Interviewer: The target is a beta-lactamase hydrolase-family protein from Alteromonadales: MRWFSFAAALTLMPMAHAALPDMTPVQDIRAFQTVSPSLLTAGLPMPADFARLHQAGVEVVINLMPDSSNKAYSNEAELVTDAGMVYVAIPVDWQNPTTDDVDAFFNVMSRYQDKTVLVHCLANFRASAFVYLYQWAQAEQGDKPEMAAVMAPWGDLEQSLKEYPQWAALIEKVKAQRGQ

The starting nanobody, numbered sequentially, is: QVQLVESGGGPVEAGGSLRLSCAASGRTSGRWFMAWFRQAPGKEREFLSVLNSKGELLSIADSVKGRFTMSRDPAKITVYLQMNGLKPEDTAVYYCAATRVYIIRSGVTADNFDDWGQGTQVTVSS

Modelled complex:
């Protein structure tokens, strides 16, 4: 190999100083939350926010709003894909969330585990709960996520889960099925 | 998960019309995205149209826009494809497809869908 080939080692790859996401431009999205550098939860972004999400480093948008929501955009898939991101829709019924919904979400999260992902719904209740369950299922026993931290949009968890027992039941069922 | 059966295919003359139906059975409750695809001999499956669970159009292929209309029976999970102004190049096997998770990257593709019908042949003579 020629000696100036080693110059190529260089080249190796540019250091990724600019790879760290900066979410300052999108922090005003409803109930916006950085769960990890590559995993975000929020309520419903405004239409203009989708371009800003991509510029901030988001690569995948997972929408958990049900089709029956009158607040949902009929063109969200177009808004997200025109901004250069992958769009995923998994409609989750507030009154009857299911373990099938959670399984579908876990499969999508596994598929995009190397990407920066935004999970959103209307108010970040569904999104934060589903992300909490994902992180809980991924973590070893000593590293389980703090529920109140990930599900901060729920406010007082004990009171909120008492008010919405279908969600408390889902959480217990998923933990029983995915825990050891 | 859901079983899909297409019907309404057959021979038709150029310029004619056909209405395809897709009936579903099995695990039909819940929210389903429903789509039509077609496959001409020697070609890959081509996306045509997709509706959400409320029957709202999410996407339609440019090649059939204005000629094909997808609809959904609100009382059933049956979907239809009304095909007008048929051309010989519309000759294909037509497939109904369903999924609970709708993923779009650079367009709607067959790998977005989990459940498929057996297909119904449409043959357009010149």
């Amino acid at each position: 190999m020629r000696w100036f080939s080693f110059a190529a080692a260089l080249t190796l790859m540019p250091m990724a100083h600019a790879a760290l996401p900066d979410m300052t431009p999108v922090q005003d999205i409803r109930a916006f939350q950085t769960v990890s550098p590559s995993l975000l939860t929020a309520g419903l972004p405004m239409p203009a926010d989708f371009a800003r999400l991509h510029q901030a480093g988001v690569e995948v948008v997972i929408n958990l709003m049900p089709d029956s929501s009158n607040k949902a955009y009929s063109n969200e898939a177009e808004l997200v894909t025109d901004a250069g991101m992958v769009y995923v829709a998994i409609p989750v019924d507030w009154q009857n969330p299911t373990t099938d919904d959670v399984d579908a979400f876990f499969n999508v999260m596994s598929r995009y585990q190397d990407k920066t992902v935004l999970v959103h719904c209307l108010a970040n209740f569904r999104a934060s709960a589903f992300v909490y369950l994902y992180q809980w299922a991924q973590a070893e026993q000593g590293d389980k996520p703090e529920m109140a931290a990930v599900m901060a949009p729920w406010g007082d968890l004990e009171q909120s889960l008492k008010e919405y027992p279908q969600w408390a039941a889902l959480i217990e069922k998923v933990k029983a099925q995915r825990g050891q | 998960q859901v079983q899909l059966v297409e019907s309404g295919g057959g021979p038709v003359e150029a310029g004619g019309s056909l209405r395809l139906s897709c009936a579903a059975s099995g695990r039909t409750s819940g929210r389903w995205f429903m789509a039509w695809f077609r496959q001409a001999p020697g070609k890959e499956r081509e996306f045509l149209s997709v509706l959400n669970s409320k029957g709202e159009l999410l996407s339609i292929a440019d090649s059939v826009k204005g000629r094909f209309t997808m609809s959904r029976d609100p009382a059933k999970i049956t979907v239809y494809l009304q095909m007008n102004g048929l051309k010989p190049e519309d000759t294909a096997v037509y497939y109904c497809a369903a999924t609970r998770v709708y993923i779009i990257r650079s367009g709607v593709t067959a790998d977005n869908f989990d459940d498929w019908g057996q297909g119904t042949q449409v043959t357009v003579s010149s």

Designer: Every structure and binding change here is a computational prediction rather than a measurement.

Interviewer: What does the first trial, F33N/V101L/I104L, do?

Designer: Predicted affinity is far lower. Originally, F33 in the binder's CDR1 rests on target P91, while CDR3's V101 and I104 touch target I90 and T81. The variant cannot be placed reliably, and no single substitution can be blamed.

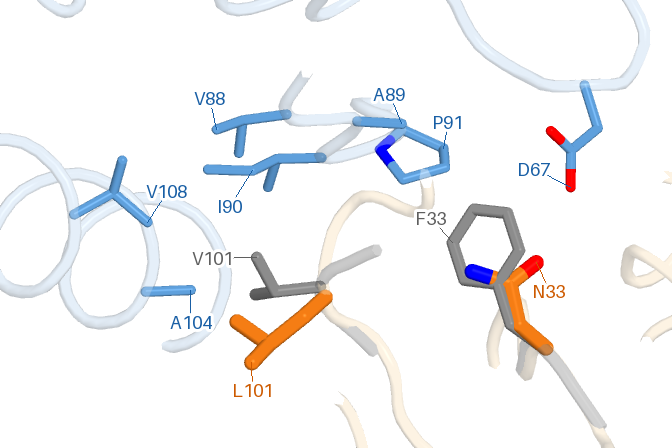
V101L and F33N overlaid on the baseline pose near target I90 and P91, with old side chains gray, new ones orange and target residues blue. These views use one predicted model apiece and draw its polar contacts as dashes; the text follows the consensus of the predictions, so the two can differ.

Interviewer: And F33W/S53E?

Designer: A large predicted loss, with no dependable pose. S53 in CDR2 normally hydrogen-bonds to the target's loop residue D67. Glutamate may repel that aspartate, and tryptophan may crowd P91.

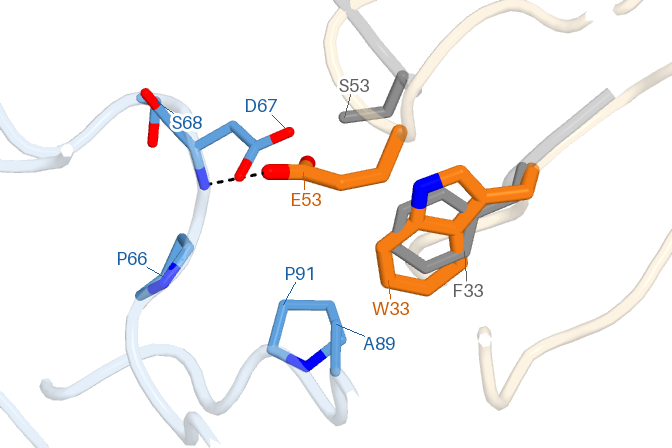
S53E and F33W near target D67 and P91.

Interviewer: What about R27Y/Y102R/I104E?

Designer: It is a much poorer predicted binder, and its placement is uncertain. In the baseline, CDR1's R27 forms a salt bridge with target D100. Y102 and I104 make backbone hydrogen bonds to A89 and Y87, pairing CDR3 with a target strand. Any of the substitutions could be responsible.

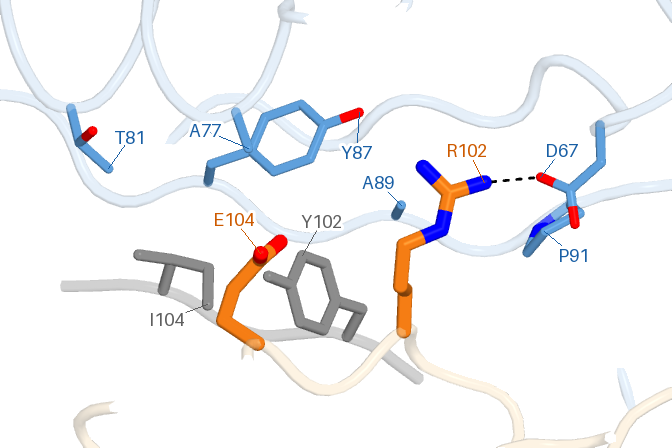
Y102R and I104E near target T81, Y87 and A89.

Interviewer: How does Y102E/I103L/I104V fare?

Designer: It is far inferior by the score, without a trustworthy pose. The original side chains lie against target Y87, V88 and T81, respectively. Changing them together may spoil the fit along the strand.

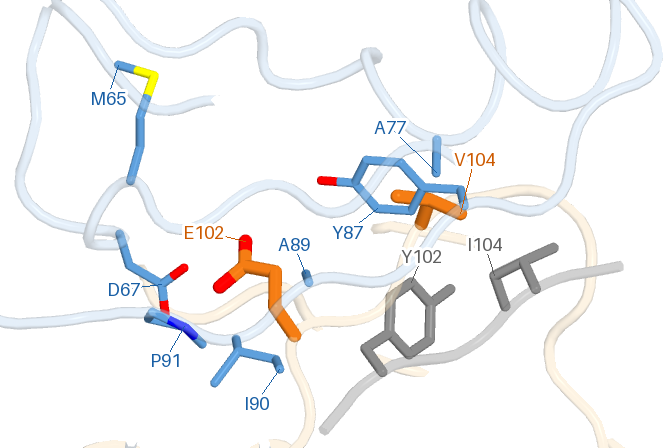
Y102E and I104V overlaid on the baseline pose near target Y87 and A89.

Interviewer: And F33M/I103L/R105H?

Designer: That is predicted to diminish binding sharply. CDR3's R105 touches target V86 but sits near the positive R111. Histidine might ease that repulsion, yet the packing on P91 and V88 is altered too, and no convincing complex emerges.

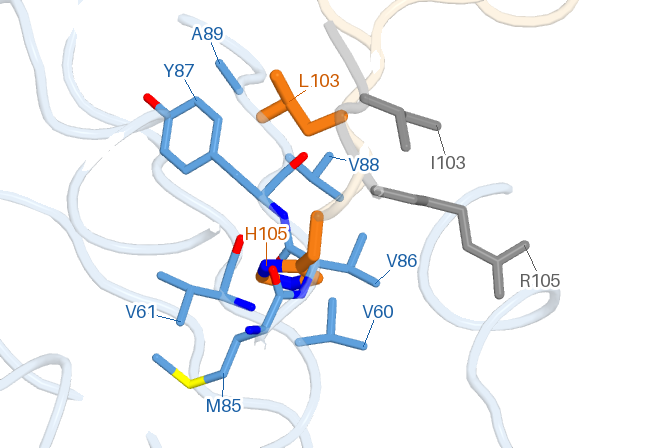
I103L and R105H overlaid on the baseline pose near target V86 and V88.

Interviewer: What happens with R31S?

Designer: Predicted affinity is higher, so this becomes the baseline. In CDR1, serine still touches target P91 but gives up arginine's hydrogen bond to that backbone and its salt bridge with D101. Binder I104 gains contact with Y87. Perhaps the smaller residue lets the loops settle better, though the contacts hardly explain the gain.

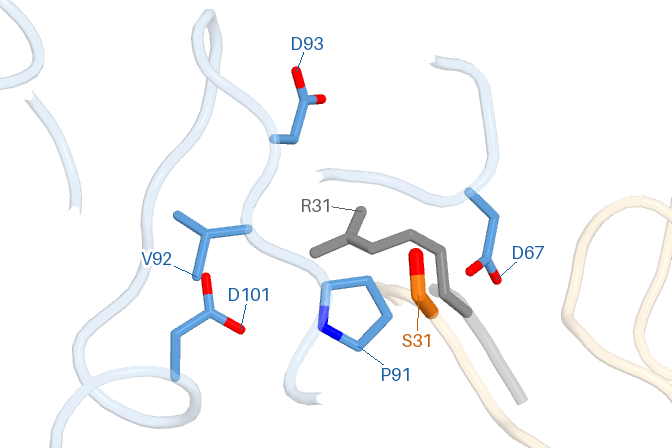
R31S near target P91 and D101.

Interviewer: Next, K54R/I104E?

Designer: A predicted gain, and both are carried forward. In CDR2, R54 reaches target S68 as well as D67. E104 keeps the backbone bond to Y87 and the contact with helical T81, but loses packing on Y87, while binder V101 leaves target V108. Neither substitution can take sole credit, but position 104 apparently need not be hydrophobic.

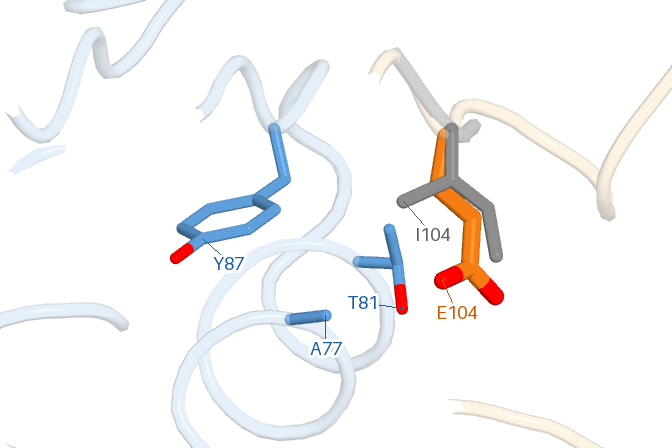
I104E near target A77, T81 and Y87.

Interviewer: And F33I?

Designer: Predicted affinity is much lower. Phenylalanine covers target A89 and P91, whereas isoleucine makes no lasting contact, probably lacking the ring's reach. CDR3's N112 also loses its hydrogen bond to target R111.

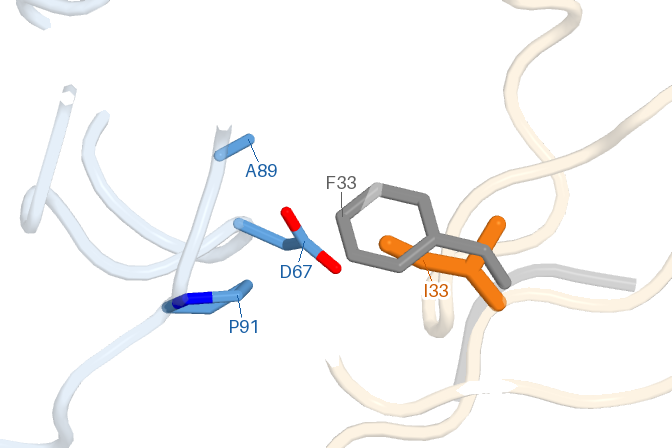
F33I near target A89 and P91.

Interviewer: What does S31D/Y102W give?

Designer: A large predicted loss. W102 retains tyrosine's contacts, and binder E104 adds packing on target A77 and Y87. D31 keeps P91 and hydrogen-bonds to the backbone of D67, but brings like charges together. That repulsion may contribute, as may the loss of binder N112's bond to R111.

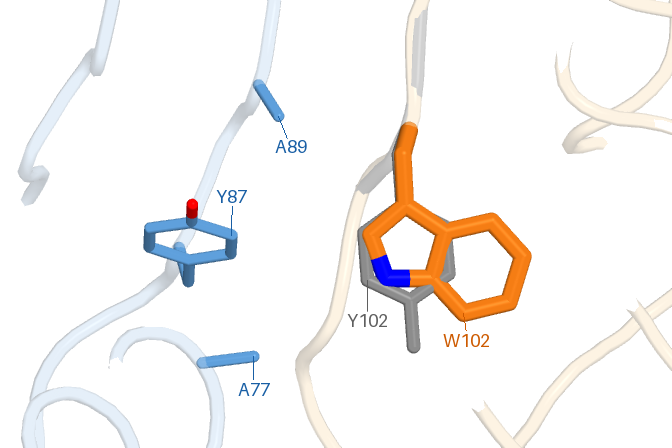
Y102W near target Y87 and A89.

Interviewer: How about Y102V/I103W?

Designer: It is far inferior by the score, and the pose is unresolved. Valine removes the ring lying on target Y87, while tryptophan may be too bulky where isoleucine meets V88.

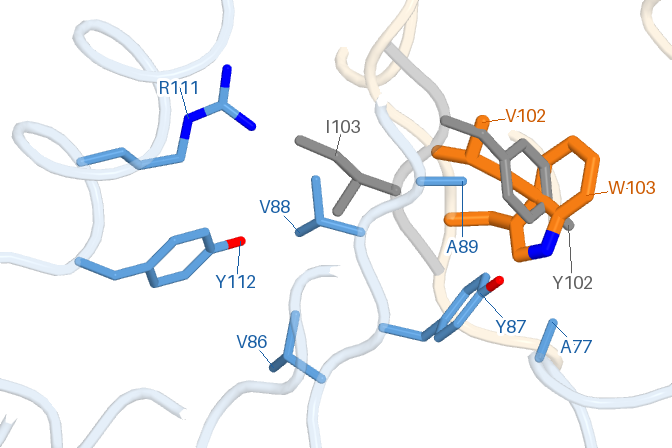
I103W and Y102V near target Y87 and V88.

Interviewer: And S53N/I103L?

Designer: This is a much poorer predicted binder. L103 keeps target V88 and adds Y112, but N53 holds D67 only through its backbone, and binder N112 again lets go of R111. The lost hydrogen bonds may outweigh the extra packing.

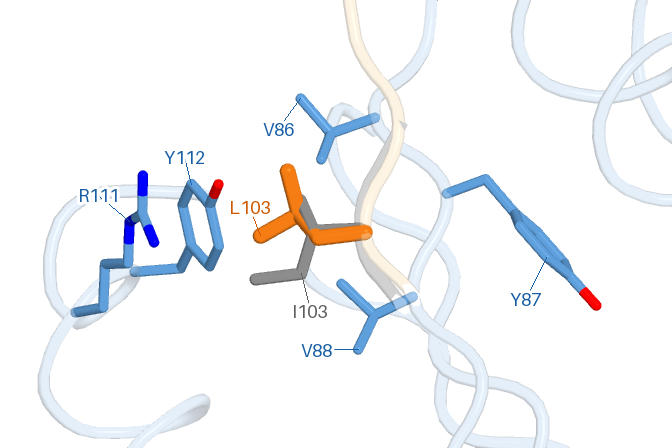
I103L near target V88 and Y112.

Interviewer: What comes of R54K/T109S/N112D?

Designer: It is predicted to boost binding and becomes the baseline. The restored K54 keeps target D67 but drops S68, and CDR3's position 109 has no stable contact either way. D112 turns the hydrogen bond with helical R111 into a salt bridge. That charge pairing is the likeliest cause, though it is not isolated.

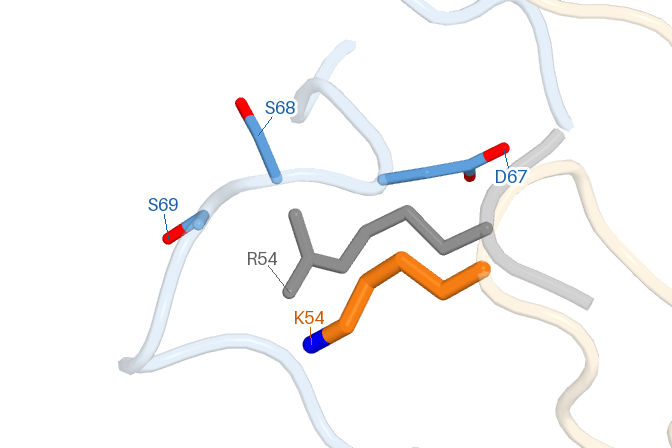
R54K near target D67 and S68.

Interviewer: And F33Y/T99A/R105S?

Designer: Predicted affinity is essentially unchanged, so the baseline stays. Y33 keeps target P91 but loses A89, and CDR3's position 99 remains off the interface. S105 removes the charge near R111 but only grazes T81 and V86. Reduced repulsion may offset reduced packing.

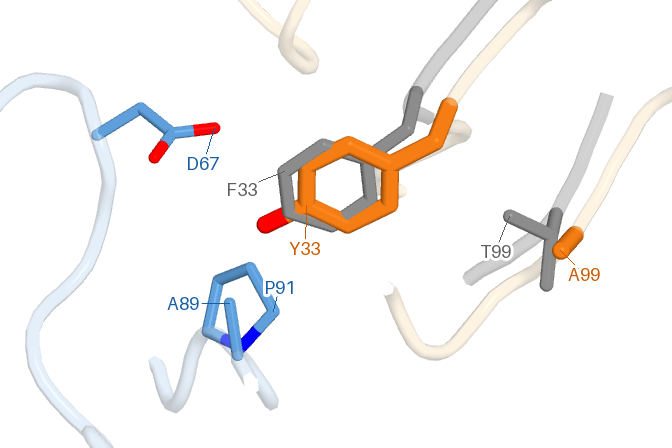
F33Y and T99A near target A89 and P91.

Interviewer: What about N52G/Y102P/D112V?

Designer: Predicted affinity is far lower, with no credible placement. Glycine removes the CDR2 side chain touching target D67, proline lacks the backbone NH used in strand pairing, and valine cannot form the salt bridge with R111. Each could hurt.

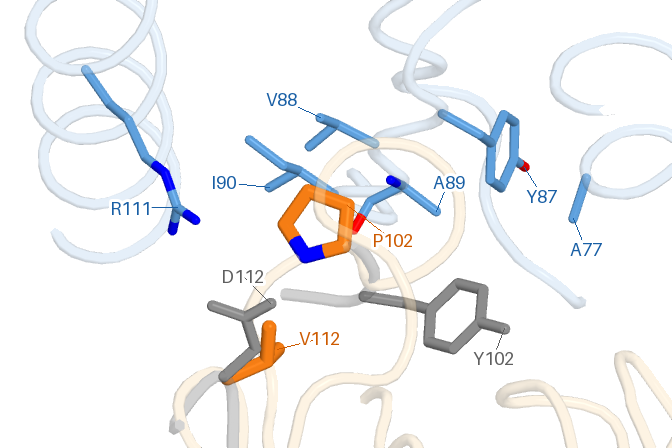
Y102P and D112V overlaid on the baseline pose near target A89 and R111.

Interviewer: How does S53T compare?

Designer: It is about level by the score and is not kept. Threonine preserves the hydroxyl and the hydrogen bonding to target D67, which probably explains the tolerance. Binder R100 gains a salt bridge with D101, without clear benefit.

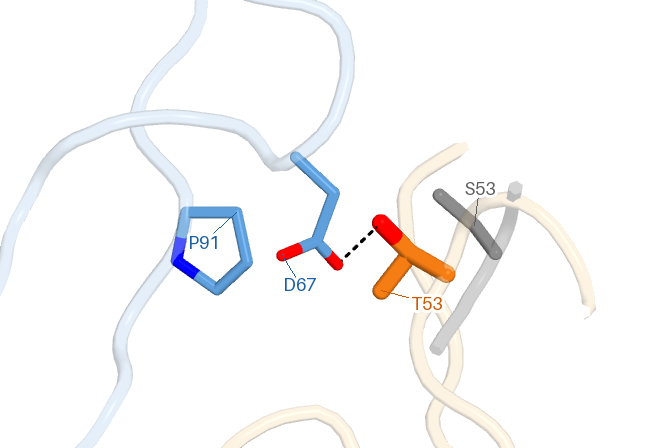
S53T near target D67 and P91.

Interviewer: And S31Y/S53A/Y102N?

Designer: A steep predicted loss, leaving the pose in doubt. The binder gains bulk beside target P91, loses the hydroxyl facing D67 and gives up the ring on Y87. Their effects cannot be separated.

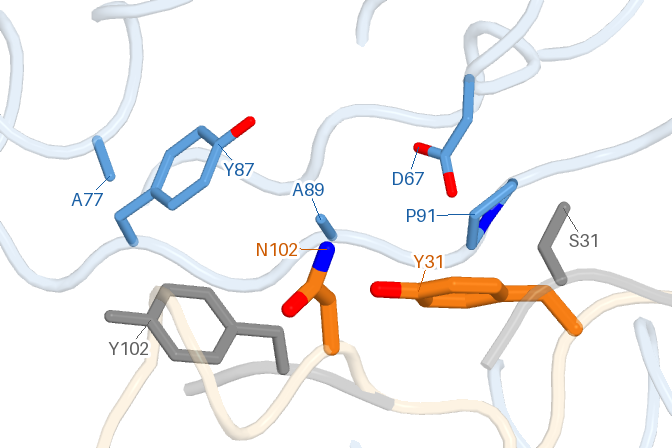
Y102N and S31Y near target Y87 and P91.

Interviewer: What does L58F do?

Designer: It is predicted to diminish binding greatly. CDR2's L58 only brushes target S74 and A77, yet with phenylalanine no reliable pose is found. The ring may crowd this edge or disturb the loop; such light contacts cannot tell us.

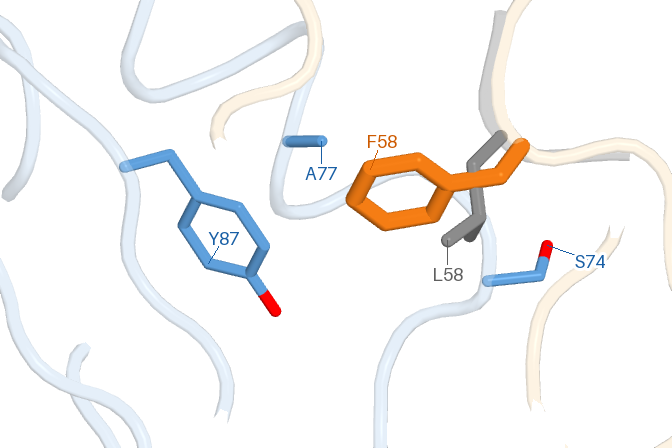
L58F overlaid on the baseline pose near target S74 and A77.

Interviewer: Which design is best overall?

Designer: The one carrying R31S/I104E/T109S/N112D. It is a far better predicted binder than the start, with a confidently modelled interface. Its sequence is: QVQLVESGGGPVEAGGSLRLSCAASGRTSGSWFMAWFRQAPGKEREFLSVLNSKGELLSIADSVKGRFTMSRDPAKITVYLQMNGLKPEDTAVYYCAATRVYIERSGVSADDFDDWGQGTQVTVSS

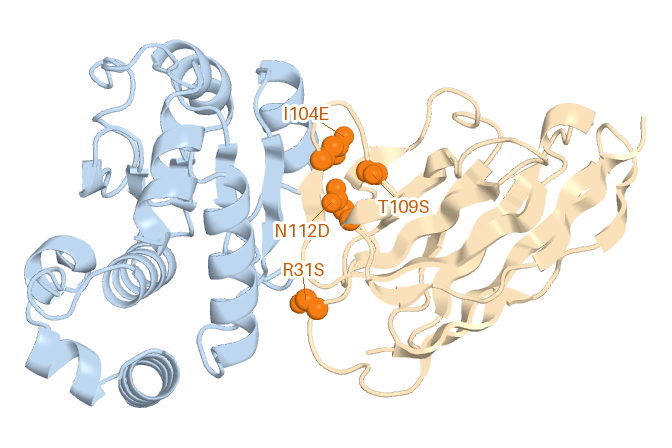
The final complex, with the target pale blue, the binder pale orange and changed side chains as orange spheres.

Interviewer: What does this target want from a binder?

Designer: The predictions favor CDR3 lying along the target's V86–I90 strand, with backbone bonds from binder positions 102 and 104, hydrophobic V101 and I103, and tyrosine at 102. Every replacement of Y102 comes with a large predicted loss, though never tested alone. Position 104 accepts glutamate.

Around that strand, they favor phenylalanine or possibly tyrosine at binder position 33 against target P91, a small serine at 31, serine or threonine at 53 for target D67, and aspartate at 112 opposite target R111. They argue against isoleucine at 33, phenylalanine at 58 and, less certainly, acidic side chains near target D67.